Editing a nanobody against an Enterococcus PTS EIIA protein

The target is a PTS EIIA type-2 domain-containing protein from Enterococcus. The site spans helices, strands and loops, mixing hydrophobic side chains with polar and charged groups.

Target sequence: MAQAKIISIGEMVATTTENILILFGKKATSVLKDYAVIQEFINEEAKIVPGMELKFGDQVYHVEKVGNAVEHNMHELSHVNISFNPIDEDKMISSMIYVKPYVFPKLSEGMMITYEE

Starting nanobody sequence: EVQLVESGGGLVKPGGSLRLSCAASGFTFSIYVMAWFRQAPGKEREFVSAITQFGIAFYADSVKGRFTISRDNAKNSLYLQMNSLRAEDTAVYYCAATENLASLQGGDKDMDYWGQGTLVTVSS

The predicted pose of the binder on its target:
């Protein structure tokens, strides 16, 4: 079980309508930071696999699909893109994970993100 | 062969507008992050704007509110609408592409493909 704390929420995150959350670690450049939620892992790095439970505070999601760049991005930059939309099998994005339910989570600074197998 | 071909550059007075286009071929446009960079004479190439595969647009602070990036996946085309142009916007503008949003972290060093550029001159 990996846990990360939300350190900051970029100014532009609330203005997106795509139901996609961009997560980065603290090394994110200022440009990326404005559009991302910054997470800091408190214990171990997350390894994201299909069927895994993902929590934003008490809000529970299940991972349906994992793009093939996600493991590398998470290891290098604590980076993953999360889609809360139905999967388009023909247009899978390599840096994306796809989760259910299809509802964008409520987010706050200090909230814990839990990556649970 | 991958090709990115920019067009729409030219001479414009301060306060004016230009629309740049980038025509892409040789790769699956819809799964790429598309970006604009620029290089002024004597300066390093700098990030201007990017748009993700899923439509989220990013802007450098120097162009926020003045420039708008967009893409048309049906036409394999990327656009940059530049309004309220200033002399400091004078540069060669480059179209660039990468499959991975994380590549924006590395700037111009991590892009997969580049166009040849189109010159924008803002002069009274």

Nothing here was measured in a laboratory; all structures and effects on binding are computed predictions. Residues are numbered sequentially along each chain, not by an antibody scheme. Every edit is made to the binder, and the parent sequence means the best design so far.

Problem. The binder's Tyr59, in CDR2, only grazes target Val31 and Tyr35. With histidine in place of Tyr59, how would it fare relative to the parent sequence?

Solution. It is predicted to be on par, so Tyr59 stays. Histidine grazes Val31 alone, while binder Ile31 and Gln105 gain contacts elsewhere. The tyrosine probably has little contact to lose.

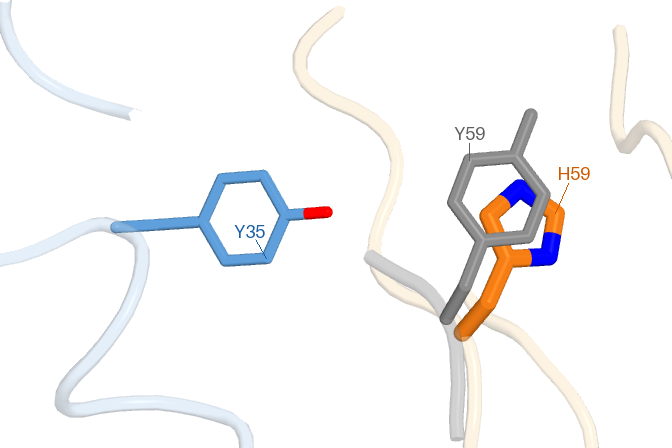
Histidine in place of Tyr59 near target Tyr35, with the old side chain gray, the new one orange and the target blue. Each close-up shows one of several predicted models, with close polar atoms joined by dashes; only those that persist from model to model count as bonds in the text.

Problem. Binder Phe54, in CDR2, rests against target Ile20, Ile22, Asn81 and Met96. Does glycine in place of Phe54 improve binding?

Solution. No, a regression is predicted. Glycine only brushes target Glu18 and Ile20. Removing the side chain uncovers a largely hydrophobic patch and may loosen the loop.

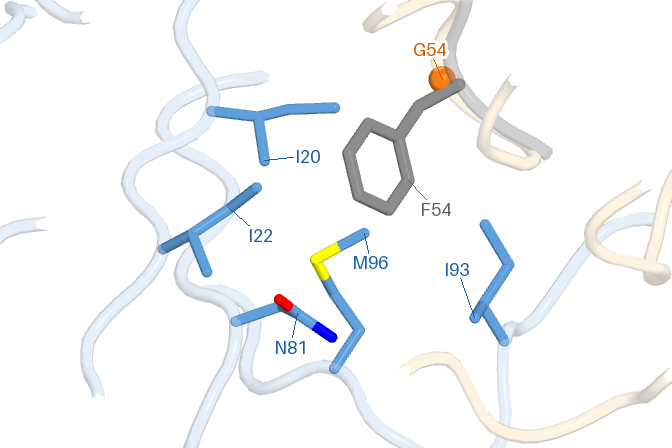
Glycine in place of Phe54, with target Ile20, Ile22, Asn81 and Met96.

Problem. Binder Leu101, in CDR3, contacts target Ile22. Would passing over glutamate in place of Leu101 mean missing a better binder?

Solution. No, predicted binding declines. Glutamate lies against target His79 and hydrogen-bonds to it, Asn81 and Ser95, but leaves Ile22. Those bonds may not repay the lost hydrophobic contact and the cost of stripping water from a charge.

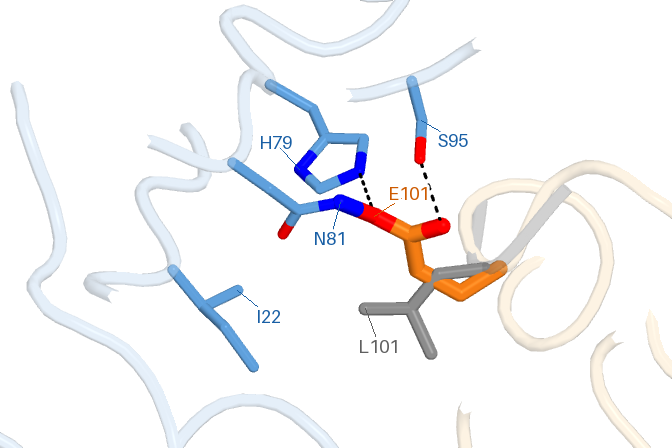
Glutamate in place of Leu101, with target Ile22, His79, Asn81 and Ser95.

Problem. Binder Ile56, in CDR2, sits against target Thr16. Does a variant with arginine in place of Ile56 retain less affinity than the parent sequence?

Solution. No, it is predicted to hold more, and it becomes the parent sequence. Arginine forms a salt bridge with target Glu18, hydrogen-bonds to Thr16 and the backbones of Ile20 and Tyr35, and lies against Ile22 and Tyr35. Its length and charged tip likely let it engage polar partners that isoleucine cannot.

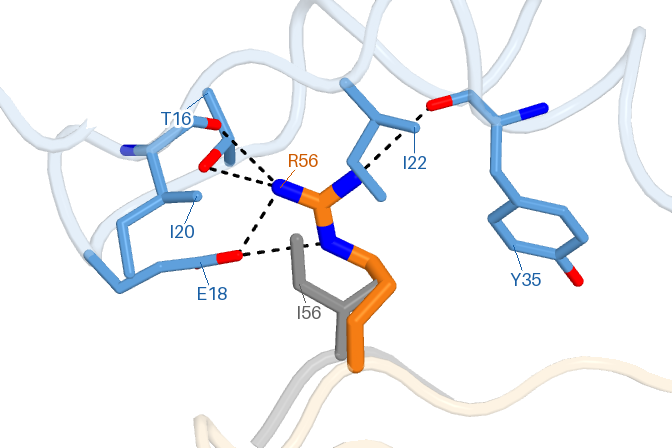
Arginine in place of Ile56, with target Thr16, Glu18, Ile20, Ile22 and Tyr35.

Problem. Binder Asn100, in CDR3, hydrogen-bonds to target Asn73. Is aspartate in place of Asn100 an upgrade?

Solution. Yes, it is a predicted upgrade, and the edit is carried forward. Aspartate bonds to the same Asn73, so the contacts alone do not explain the gain. A charged acceptor may make that bond stronger.

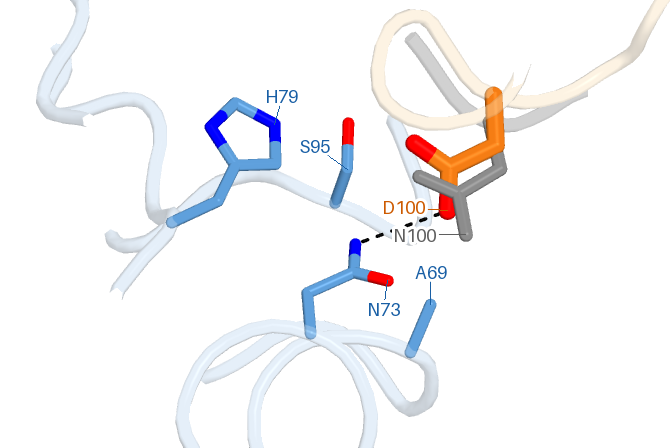
Aspartate in place of Asn100, with target Ala69, Asn73, His79 and Ser95.

Problem. Binder Ala102, in CDR3, lightly touches target Phe24, Asn73, Leu77 and His79. Were the binder to carry histidine in place of Ala102, how would it fare?

Solution. It is expected to fare far worse than the parent sequence. Histidine presses against target Phe24, Leu77 and His79 and hydrogen-bonds to Asn73. Meanwhile, binder Gln105 loses its hold on target Leu77 and the Lys27 backbone, suggesting that the ring crowds the loop out of position.

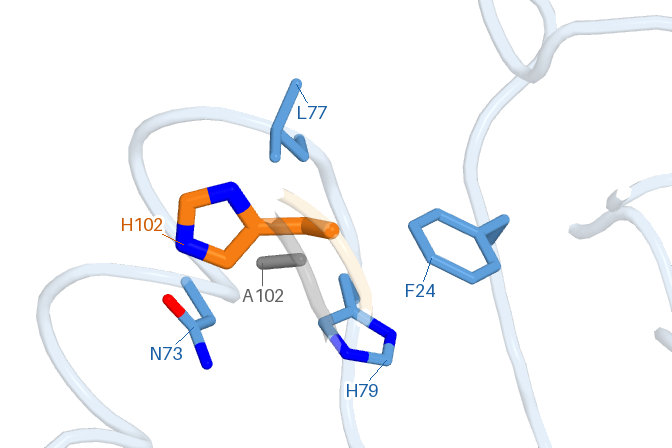
Histidine in place of Ala102, with target Phe24, Asn73, Leu77 and His79.

Problem. Binder Gln105, in CDR3, hydrogen-bonds to the backbones of target Lys27 and Thr29 and nestles against Ala28 and Leu77. Does histidine in place of Gln105 represent an improvement?

Solution. No, modelled binding regresses. Histidine contacts target Lys27 and Leu77 and keeps the Lys27 backbone bond, but loses the bond to Thr29. A rigid ring probably cannot span these backbone groups as the flexible glutamine does.

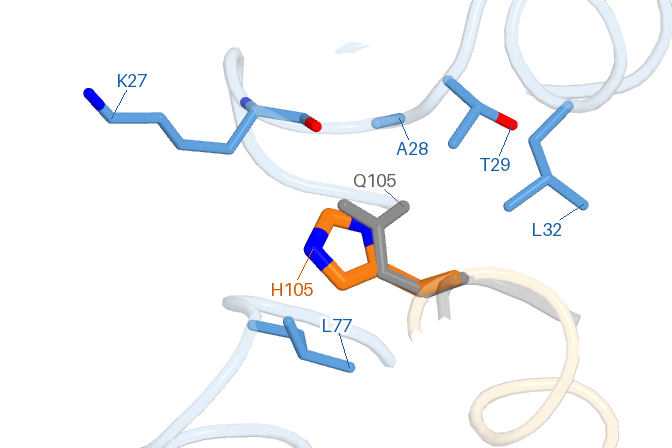
Histidine in place of Gln105, with target Lys27, Ala28, Thr29 and Leu77.

Problem. Binder Leu101 now touches target Phe24 as well as Ile22. Would leaving out phenylalanine in place of Leu101 mean missing a better binder?

Solution. No, binding is predicted to decline. The ring keeps those contacts and adds target Leu32, His79 and Asn81, but binder Arg56 and Phe58 lose contact with target Ile22. The extra bulk may disturb the fit of CDR2.

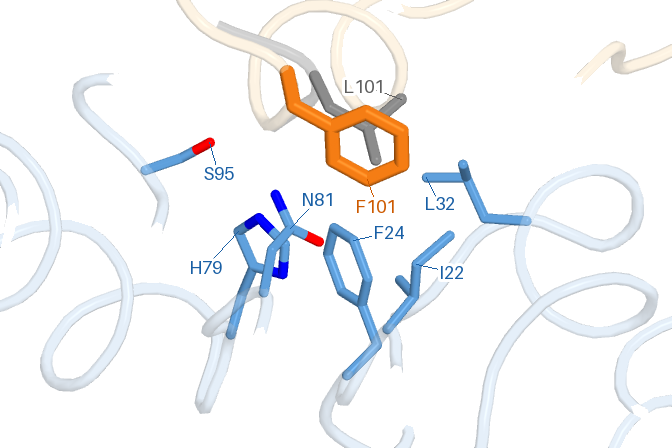
Phenylalanine in place of Leu101, with target Ile22, Phe24, Leu32, His79 and Asn81.

Problem. With Arg56 and Asp100 present, binder Phe54 still covers target Ile20, Ile22, Asn81 and Met96. Does glycine in place of Phe54 retain less affinity in this setting?

Solution. Yes, its computed affinity is far lower. Glycine merely skims target Glu18. Binder Arg56 finds the target's Met12 backbone but loses its Glu18 salt bridge, Ile20 backbone bond and Ile22 contact. A side chain at position 54 may therefore help steady the arginine.

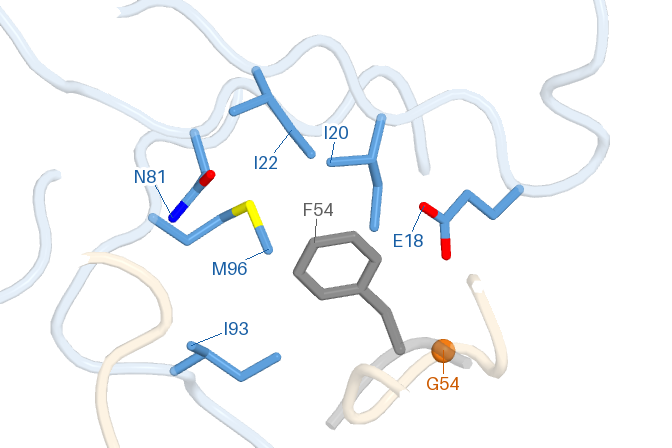
Glycine in place of Phe54, with target Glu18, Ile20, Ile22, Asn81 and Met96.

Problem. Binder Gln105 links the target backbone at Lys27 and Thr29. Is methionine in place of Gln105 an upgrade over the parent sequence?

Solution. No, it is a predicted downgrade. Methionine fits against target Phe24, Lys27, Ala28, Leu32 and Leu77 but makes no hydrogen bonds, and binder Tyr59 loses a backbone bond to target Tyr35. Broader packing apparently cannot replace the amide's bonding.

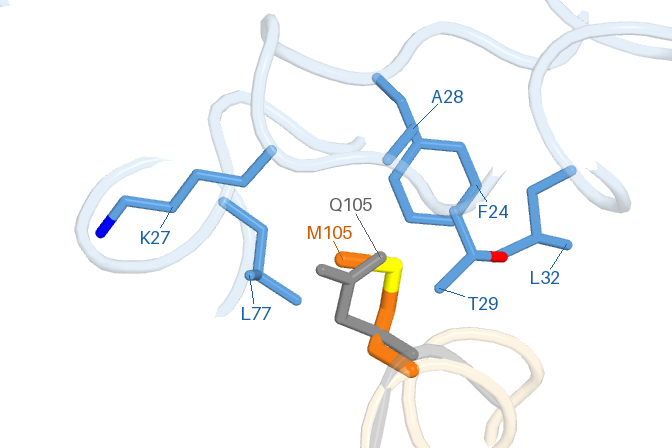
Methionine in place of Gln105, with target Phe24, Lys27, Ala28, Leu32 and Leu77.

Problem. Besides its backbone bonds, binder Gln105 touches target Ala28 and Leu77. How would a variant with aspartate in place of Gln105 fare?

Solution. It is predicted to be far worse than the parent sequence. Aspartate meets target Phe24 and Leu32 and bonds to the Thr29 backbone, but not to Lys27. Binder Leu104 also loses target Leu32. A short acid probably suffers from being unable to donate a hydrogen bond and from placing charge among hydrophobic groups.

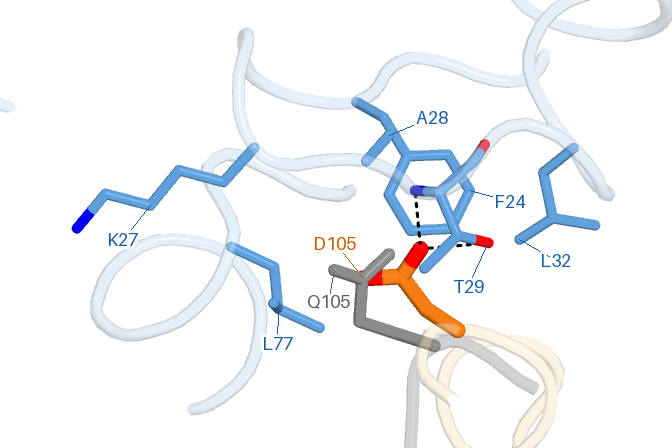
Aspartate in place of Gln105, with target Phe24, Lys27, Thr29 and Leu32.

Problem. In CDR2, binder Phe54 contacts target Ile20, Ile22, Asn81 and Met96, while binder Phe58 contacts target Ile22, Val31, Leu32 and Tyr35. Does valine in place of Phe54, together with isoleucine in place of Phe58, improve binding?

Solution. Yes, an improvement is predicted, and both edits join the parent sequence. Valine only brushes target Glu18, Ile20 and Ile93, isoleucine rests on Tyr35, and binder Arg56 loses its bond to target Thr16. These sparser contacts do not explain the gain, and neither edit can be credited alone.

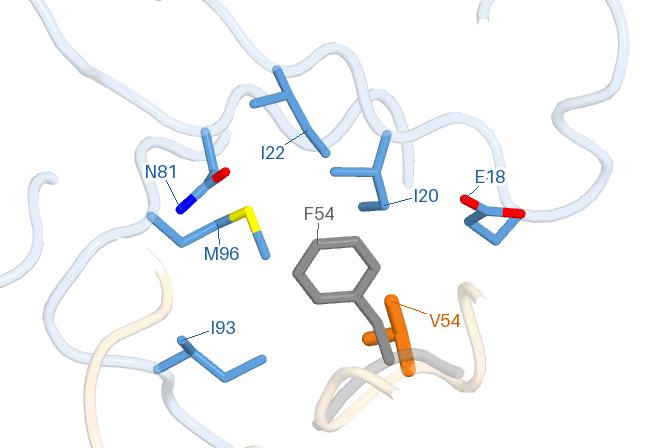
Valine in place of Phe54, with target Glu18, Ile20, Ile22 and Ile93.

Problem. Binder Val54 grazes target Glu18, Ile20 and Ile93, and binder Asp100 bonds to target Asn73. Would skipping a variant with tyrosine in place of Val54 and threonine in place of Asp100 mean missing a better binder?

Solution. No, its modelled binding is weaker. Tyrosine settles against target Glu18, Ile20 and Met96, and threonine keeps the Asn73 bond. Either the added bulk or the lost charge could be responsible.

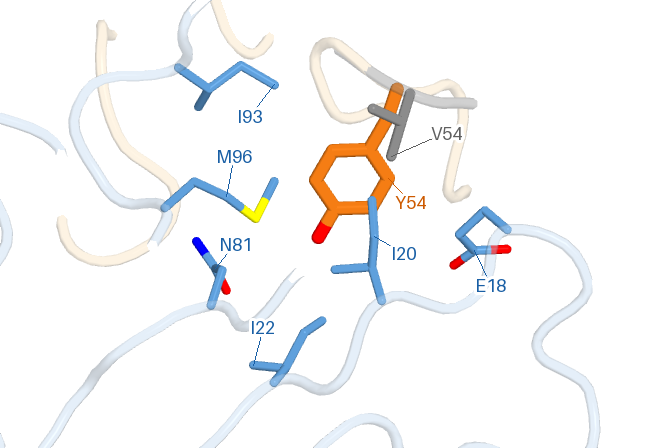
Tyrosine in place of Val54, with target Glu18, Ile20, Ile93 and Met96.

Problem. Binder Gln105 still bonds to the backbones of target Lys27 and Thr29. Does glutamate in place of Gln105 retain less affinity than the parent sequence?

Solution. Yes, it is predicted to retain far less. Glutamate contacts target Phe24, Ala28, Thr29 and Leu32 and bonds to the Thr29 side chain and backbone, but loses Lys27. Its shape nearly matches glutamine's, so the likely causes are its charge and its lack of a hydrogen-bond donor.

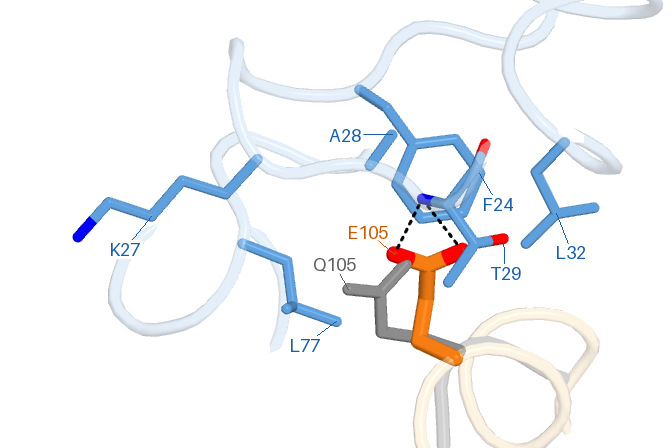
Glutamate in place of Gln105, with target Phe24, Lys27, Ala28, Thr29 and Leu32.

Problem. Binder Gln53, in CDR2, leans on target Ile93. Is valine in place of Gln53 an upgrade?

Solution. No, it is a large predicted downgrade. Valine also touches Ile93, so the contacts leave this unexplained. Branching close to the backbone might strain this part of the loop.

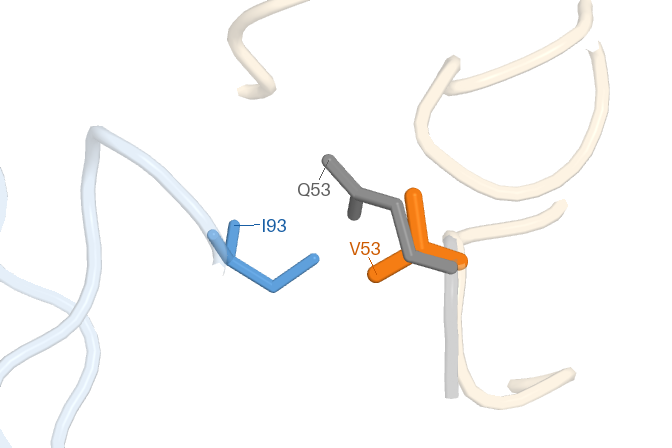
Valine in place of Gln53, with target Ile93.

Problem. Binder Glu99, in CDR3, scarcely reaches target Ser94. Were the binder to carry serine in place of Glu99, how would it fare?

Solution. It is expected to be about level with the parent sequence, which stays unchanged. Serine makes similarly faint contact with Ser94, suggesting that this position contributes little.

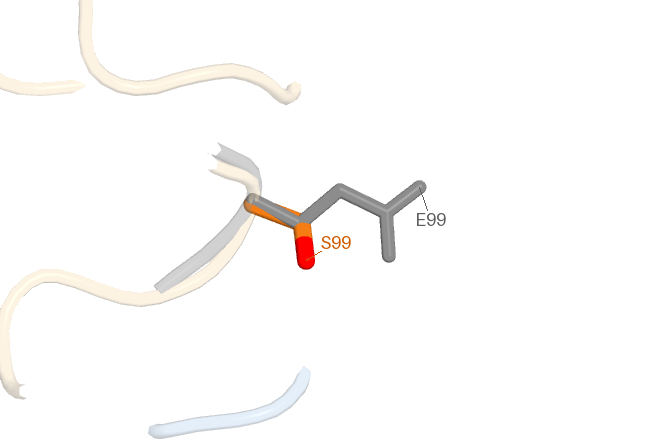
Serine in place of Glu99, with no target residue near enough to be drawn.

The best design carries Val54, Arg56, Ile58 and Asp100. It is predicted to bind far better than the starting nanobody, and its interface is modelled with confidence.

Final sequence: EVQLVESGGGLVKPGGSLRLSCAASGFTFSIYVMAWFRQAPGKEREFVSAITQVGRAIYADSVKGRFTISRDNAKNSLYLQMNSLRAEDTAVYYCAATEDLASLQGGDKDMDYWGQGTLVTVSS

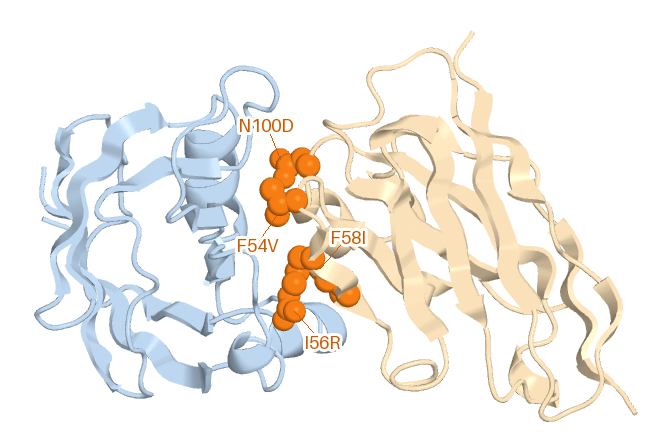
The final complex, with the target pale blue, the binder pale orange and the side chains that differ from the start as orange spheres.

In the binder's CDR2, the predictions favor arginine at 56, which in the final complex pairs with target Glu18, bonds to Thr15 and the Met12 backbone, and rests on Tyr35. They also favor glutamine at 53 against target Ile93, and valine at 54 combined with isoleucine at 58, the latter against target Tyr35. Contacts that no edit tested include binder Phe47 with target Val31, binder Lys64 with target Asp34, and binder Leu104 with target Leu32.

In CDR3, the predictions favor aspartate at 100 facing target Asn73, leucine at 101 on target Ile22, a small residue at 102, and glutamine's neutral amide at 105 to bond with the target's Lys27 and Thr29 backbones. They disfavor valine at 53, glycine at 54, an acid or aromatic ring at 101, bulk at 102, and every replacement tried at 105, the acids most of all.